# Nanobody replacements at the surface of a DUF1636 protein

The starting design was a 126-residue nanobody that sat against a helical patch and neighbouring loops and strands of its target, a DUF1636 domain-containing protein from Alphaproteobacteria.

Target sequence: MSLYLQICQSCLPVEDKTLPDDAAFMNLQAALQTAGFEARIVSAPCLGVCSAPTSLTLQSEKRASYIFKDIDLKRDQADIIATCRLYLDSDNGWIEDARECGRLRHLLHAKIPAI

Starting design: DVQLVESGGGLVQAGGSLRVSCAASGRDFDDFDYGWFRQAPGKEREFVAAITYEYGDTYYADSVKGRFTISRDSAKNTVYLQMNSLKPEDTAVYYCAAMPLDKFIRPLYESGYDYWGQGTQVTVSS

Predicted starting complex, target first:
Amino acid sequence: MSLYLQICQSCLPVEDKTLPDDAAFMNLQAALQTAGFEARIVSAPCLGVCSAPTSLTLQSEKRASYIFKDIDLKRDQADIIATCRLYLDSDNGWIEDARECGRLRHLLHAKIPAI
Amino acid sequence: DVQLVESGGGLVQAGGSLRVSCAASGRDFDDFDYGWFRQAPGKEREFVAAITYEYGDTYYADSVKGRFTISRDSAKNTVYLQMNSLKPEDTAVYYCAAMPLDKFIRPLYESGYDYWGQGTQVTVSS
């Protein structure tokens, strides 16, 4: 069962027009592989949360979906990885105790139950 | 459970400054995020400011941004709200609140805070 991380880069403020560089994506992908996750990081089109870039989703078949905003890919790497672990370890992707999610505890935009 | 006691409220003239404090006891101070909320007469309680456990990030309501500063001091088990450039519309009862670290919620939402103080009155005269 594959984990998808979709990342929207198109909503950065004009004064912060530099997108996350390829190194930030490569570092996150390498860290996920080192942690033993089968994961895909995908650039996504606008997710509709433009007031708070960068946005990130966690998605997997038959699991809940999460949308985060205000993600800093350089700062939040460890917290993203910890959140992915909790997500995959849950039965249906529903994280009930977010203590180990670190800063992502406060960046949640939406969570959508599995169908 | 954590107990929260606010202090430092009072009467202050418009343009003045005031610092309110929130003393926490009963649980480890560093097991929570902390927030300040306020309620003016006849109004719903509204978010003012929050400071998170992770990295000490701060959040402010637009109406107070640039005028108010939240801080925490783990050595004193105390959260502070420094209020500068006070206006009559800042008149309210100010409540301290604590959010457990297992919550998955943005700090501006009241529903994330399980523990509340009794409030301290701040009155800003014109």

Numbering is sequential along each chain and follows no antibody scheme. In CDR3, Phe104 lay among target residues including Tyr66, Phe68, Ile95 and Leu108. Asp33 in CDR1 and Glu54 in CDR2 formed salt bridges with target Arg105, while binder Thr52 and Pro107 rested against target His106. All structures and binding changes described here were computed, and none was observed experimentally.

Each variant was compared with the template, meaning the best design up to that point.

## 1. D102L/K103N

Carrying D102L/K103N, the binder was predicted to attach less firmly. Leucine removed a negative charge beside target Asp97, and the asparagine made a backbone hydrogen bond to target Arg105. Elsewhere, binder Arg106 lost its salt bridge with target Asp70. The effects of the two replacements could not be separated, and neither was kept.

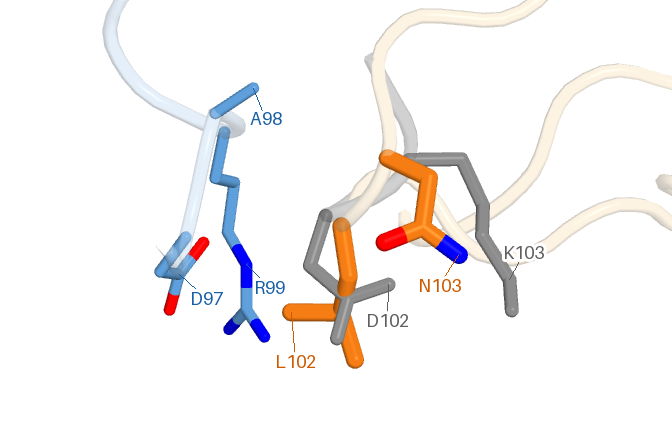
D102L/K103N near target Asp97, Ala98 and Arg99, with old side chains in gray, new ones in orange and target residues in blue. Here and below, any dashes link polar atoms that lie close in one sampled model; the description keeps to bonds found in a majority of the models.

## 2. D102Y

What D102Y produced was tighter predicted binding. Tyrosine preserved the contact with target Asp97 and the backbone hydrogen bond with target Ala98, so the gain probably came from relieving repulsion between two aspartates. Leucine had also removed that charge, which suggests that K103N or leucine's shape offset the benefit in variant 1. The D102Y design became the template.

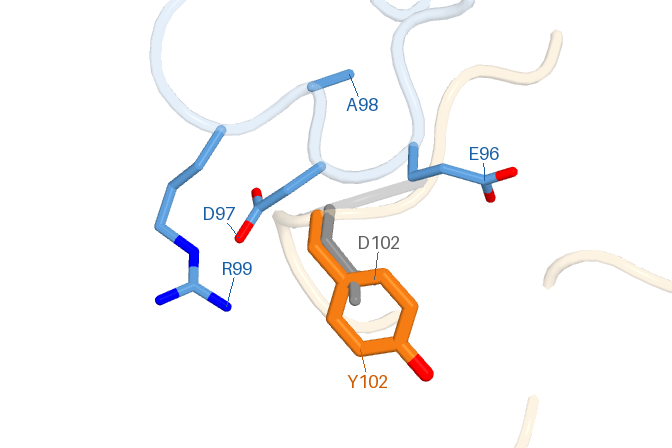
D102Y beside target Glu96, Asp97, Ala98 and Arg99.

## 3. R106K

Should R106K be adopted, the target was expected to be held more weakly. Arginine had formed a salt bridge with target Asp70 and hydrogen bonds to the backbone of target His106 and Leu107. Lysine, shorter and with fewer hydrogen-bond donors, lost these and left a positive charge near target Lys69, a plausible reason for the decline. Arginine stayed.

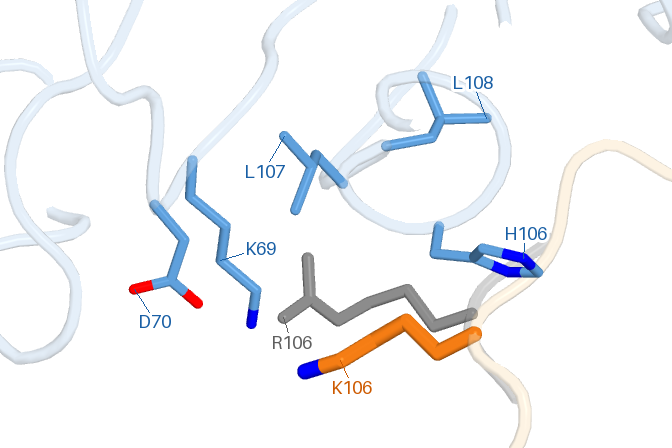
R106K with target Lys69, Asp70, His106, Leu107 and Leu108.

## 4. F104W

Introducing F104W left the computed affinity about unchanged. Tryptophan occupied the same largely hydrophobic pocket, reached target Cys101 and Leu104, and hydrogen-bonded to the backbone of target Ile95. Losses elsewhere, including the salt bridge from binder Asp57 to target Arg103, may have cancelled those gains. The template kept phenylalanine.

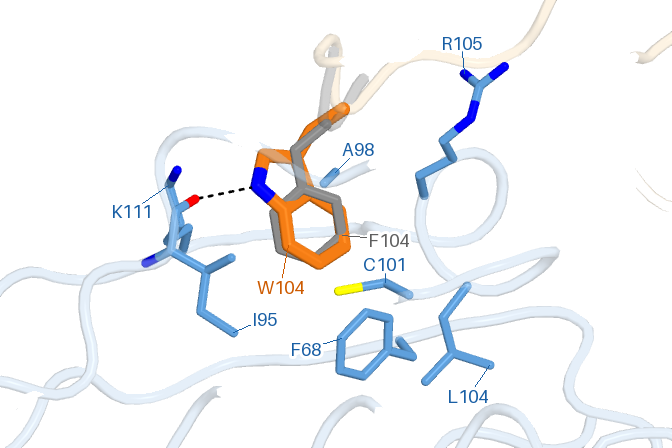
F104W among target residues including Phe68, Ile95, Cys101 and Leu104.

## 5. T52S/I105E

With T52S/I105E, the binder was predicted to attach more firmly. Ser52 stayed against target His106 and gained a hydrogen bond to it, while binder Asp33 lost its own. Binder Glu105 made the same backbone bonds to target Arg105 and His106 as isoleucine had. The serine bond or the added negative charge near target Arg105 may have helped, but neither replacement was tested alone. Both entered the template.

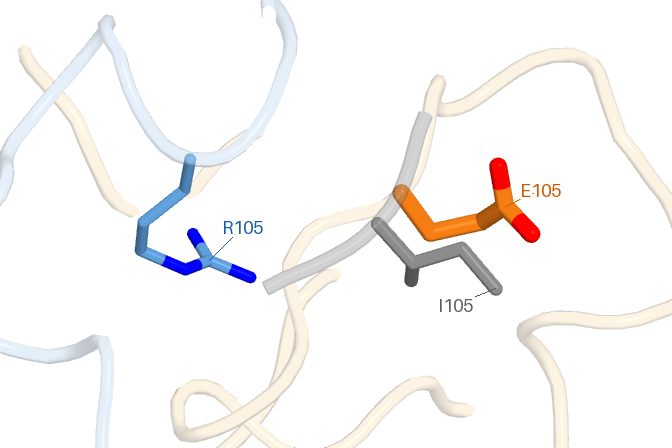
I105E next to target Arg105.

## 6. E54H

E54H produced tighter modelled binding. Histidine exchanged the salt bridge with target Arg105 for a hydrogen bond and still lay against target Gly102 and Arg105. Backbone hydrogen bonds also appeared from binder Pro100 to target Arg105 and from binder Leu101 to target Arg99. The benefit may therefore have come partly from a better-seated CDR3. His54 was carried forward.

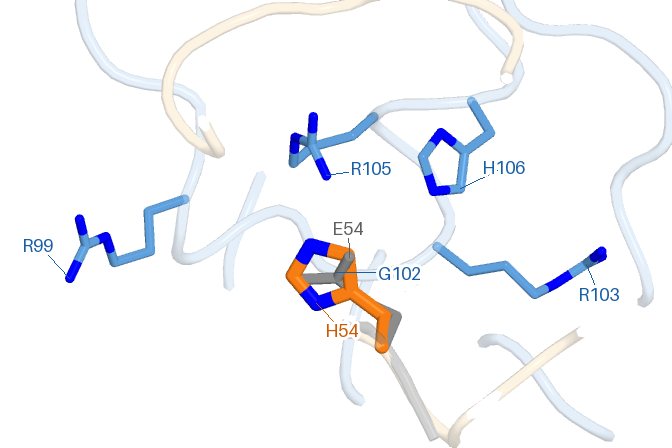
E54H with target Arg99, Gly102, Arg103, Arg105 and His106.

## 7. G56D

With G56D adopted, the target was expected to be held about as tightly as before. Neither residue made a lasting target contact from this CDR2 position, so the new charge presumably had no partner. Glycine was retained.

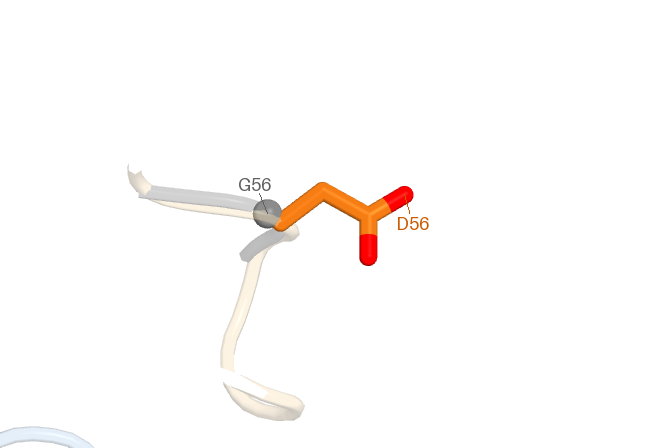
G56D, with no target residue near enough to be drawn.

## 8. F104V

Introducing F104V greatly decreased the predicted affinity. Valine still touched target Ala98, Arg105 and Leu108, but no longer reached target Tyr66, Phe68, Ile95, Cys101 or Leu104. This short side chain probably left much of the pocket empty despite being hydrophobic. The template was unchanged.

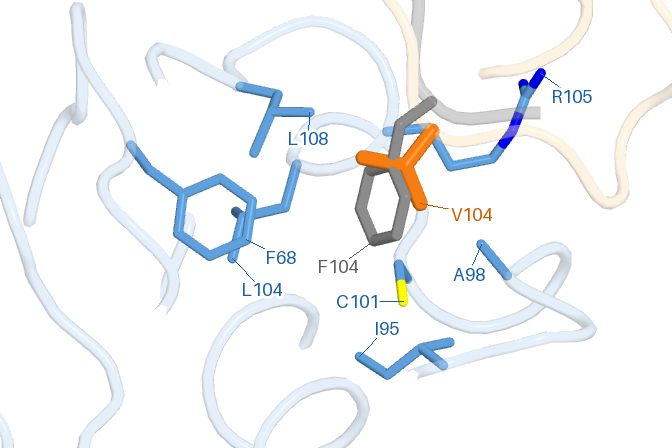
F104V among target residues including Phe68, Ile95, Ala98 and Leu108.

## 9. F104L

Carrying F104L, the binder was computed to attach less firmly. Leucine retained the contact with target Tyr66 that valine had lost, but it too missed target Phe68, Ile95, Cys101 and Leu104. The milder penalty was consistent with a partly filled pocket. Phenylalanine remained.

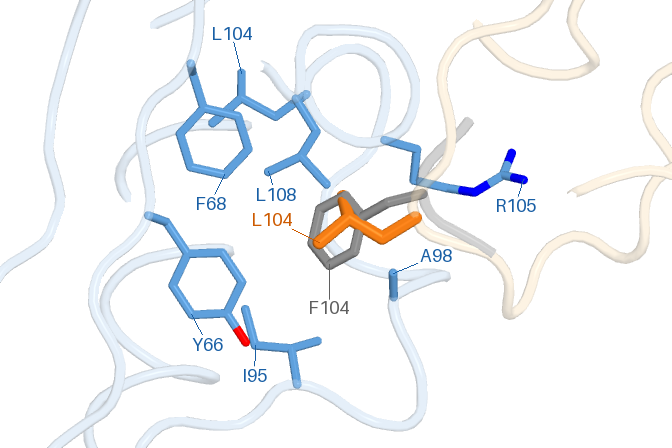
F104L with target residues including Tyr66, Phe68, Ile95 and Leu108.

## 10. R106F

What R106F produced was essentially unaltered predicted binding. In this template, binder Arg106 no longer made the bonds it had when lysine was tried, and merely lay near the like-charged target Lys69. Phenylalanine only grazed target His106. There was apparently little to lose or gain, and the replacement was not kept.

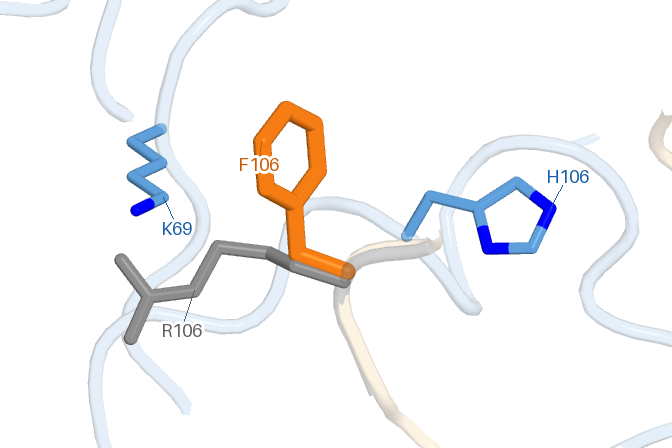
R106F near target Lys69 and His106.

## 11. P100E

Were P100E adopted, the modelled hold on the target would stay about the same. Both residues hydrogen-bonded to target Arg105 through their backbone, which probably made the side chain unimportant. The template kept proline.

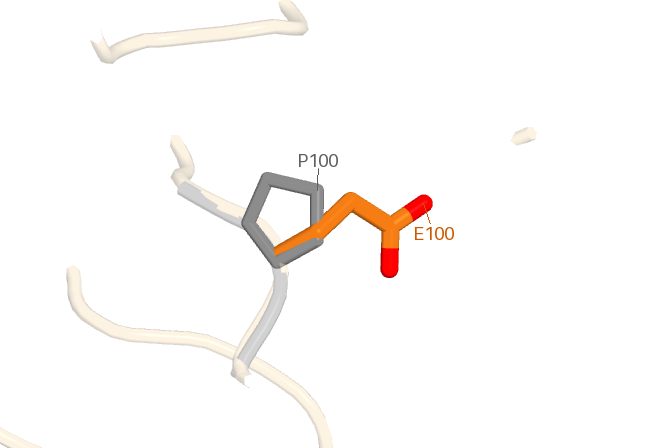
P100E, shown without target residues because none was close enough to draw.

## 12. F104E

Introducing F104E decreased the computed affinity. Glutamate formed a salt bridge with target Lys111 but, of the pocket residues, touched only Ala98 and Leu108. The ion pair apparently could not make up for the buried aromatic ring, though it may explain why the loss was smaller than with valine. The variant was set aside.

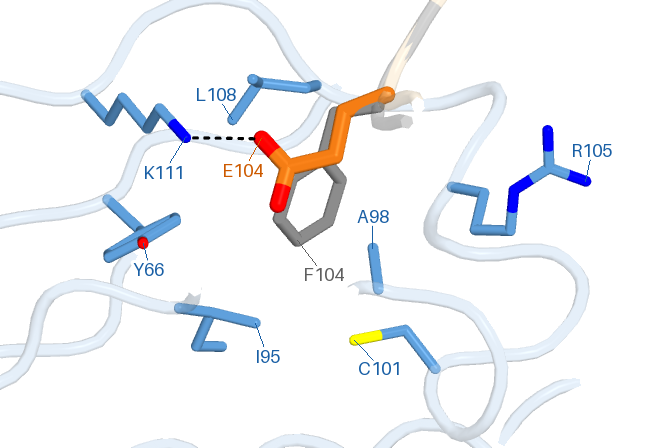
F104E with target residues including Tyr66, Ala98, Leu108 and Lys111.

## 13. S52L/H54F

Bearing S52L/H54F, the binder was predicted to attach far less firmly. In the template, Ser52 had hydrogen-bonded to target His106 and His54 to target Arg105, bonds that neither new side chain could supply. The variant could not be placed reliably on the target, so there were no new contacts to explain the loss or assign it to either replacement. Both were discarded.

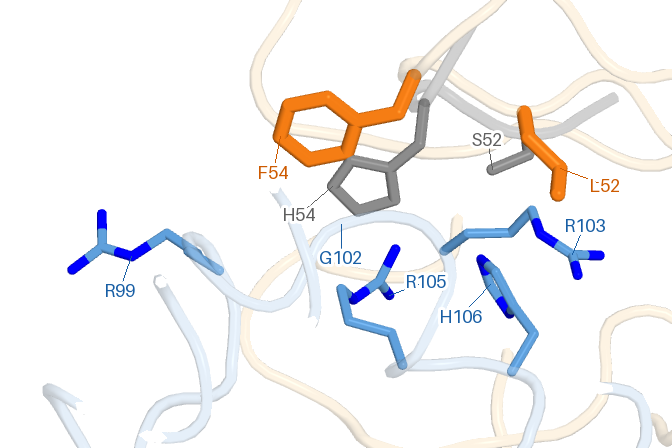
S52L/H54F with target Arg99, Gly102, Arg103, Arg105 and His106.

## 14. Y102S

Y102S produced little change in predicted binding. Serine maintained the contact with target Asp97 and the backbone bond with target Ala98. This supported the inference that the earlier gain came from removing aspartate, with little owed to the aromatic ring. Tyrosine stayed in the template.

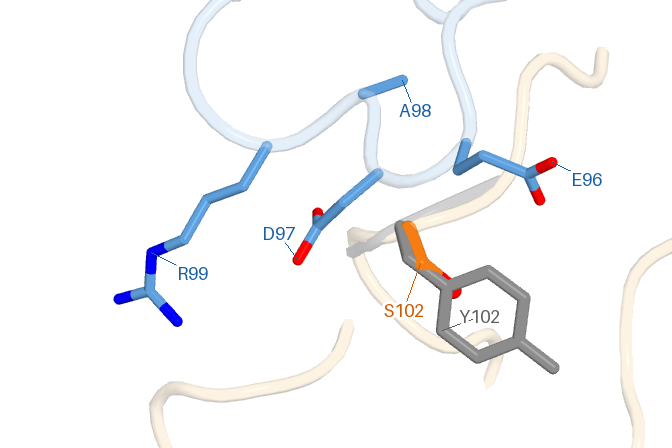
Y102S beside target Glu96, Asp97, Ala98 and Arg99.

## 15. Y55R

With Y55R in place, the target was expected to be held more weakly. Tyrosine had both lain against target Asp79 and hydrogen-bonded to it, whereas arginine offered only a salt bridge. Losing the ring's contact, or bringing positive charge near target Arg75 and Arg103, may have outweighed that pairing. Tyrosine was kept.

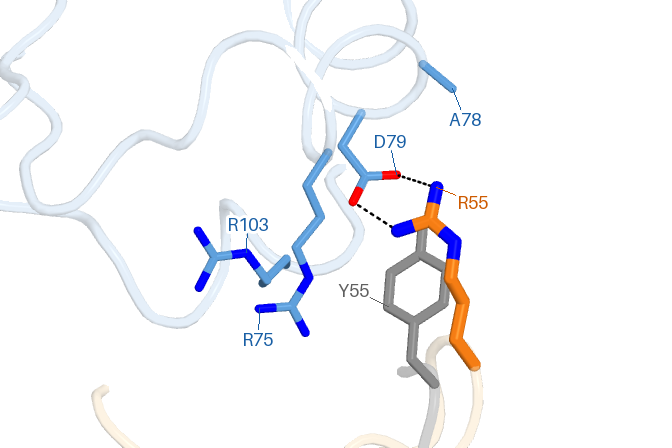
Y55R with target Arg75, Ala78, Asp79 and Arg103.

## The final design

The best design was variant 6, which carried T52S/E54H/D102Y/I105E and was predicted to bind far more tightly than the starting design, with a confidently modelled interface.

Final sequence: DVQLVESGGGLVQAGGSLRVSCAASGRDFDDFDYGWFRQAPGKEREFVAAISYHYGDTYYADSVKGRFTISRDSAKNTVYLQMNSLKPEDTAVYYCAAMPLYKFERPLYESGYDYWGQGTQVTVSS

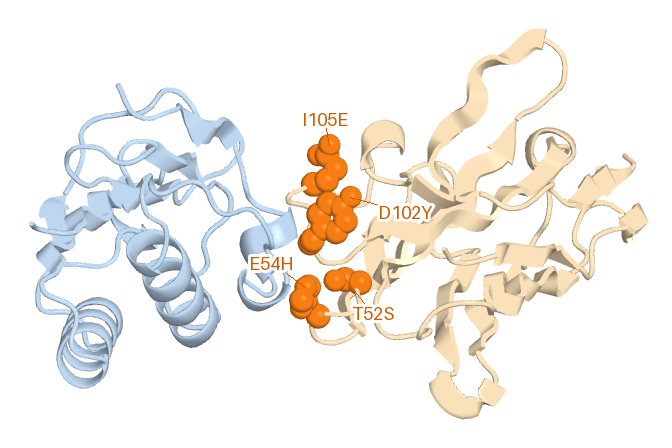
The final complex, with the target in pale blue, the binder in pale orange and the side chains that differ from the start as orange spheres.

## What this target wants from a binder

The predictions favored a large aromatic residue at binder position 104, filling the pocket lined by target Tyr66, Phe68, Ile95 and Leu108. Phenylalanine and tryptophan served about equally, while leucine, glutamate and especially valine fell short.

Around target Arg105 and His106, they favored polar partners: His54 and Ser52, the latter tested only together with Glu105. Binder Asp33 and Asp57, never varied, paired with target Arg105 and Arg75, and tyrosine suited binder position 55 better than arginine. Binder position 102 did well with an uncharged polar residue, large or small. Positions 56 and 100 tolerated the acidic replacements tried, and binder Arg106 seemed to matter only while it had bonding partners.

The changes to avoid, as modelled, were a smaller side chain at binder position 104, a negative charge beside target Asp97, and hydrophobic residues at binder positions 52 and 54 together.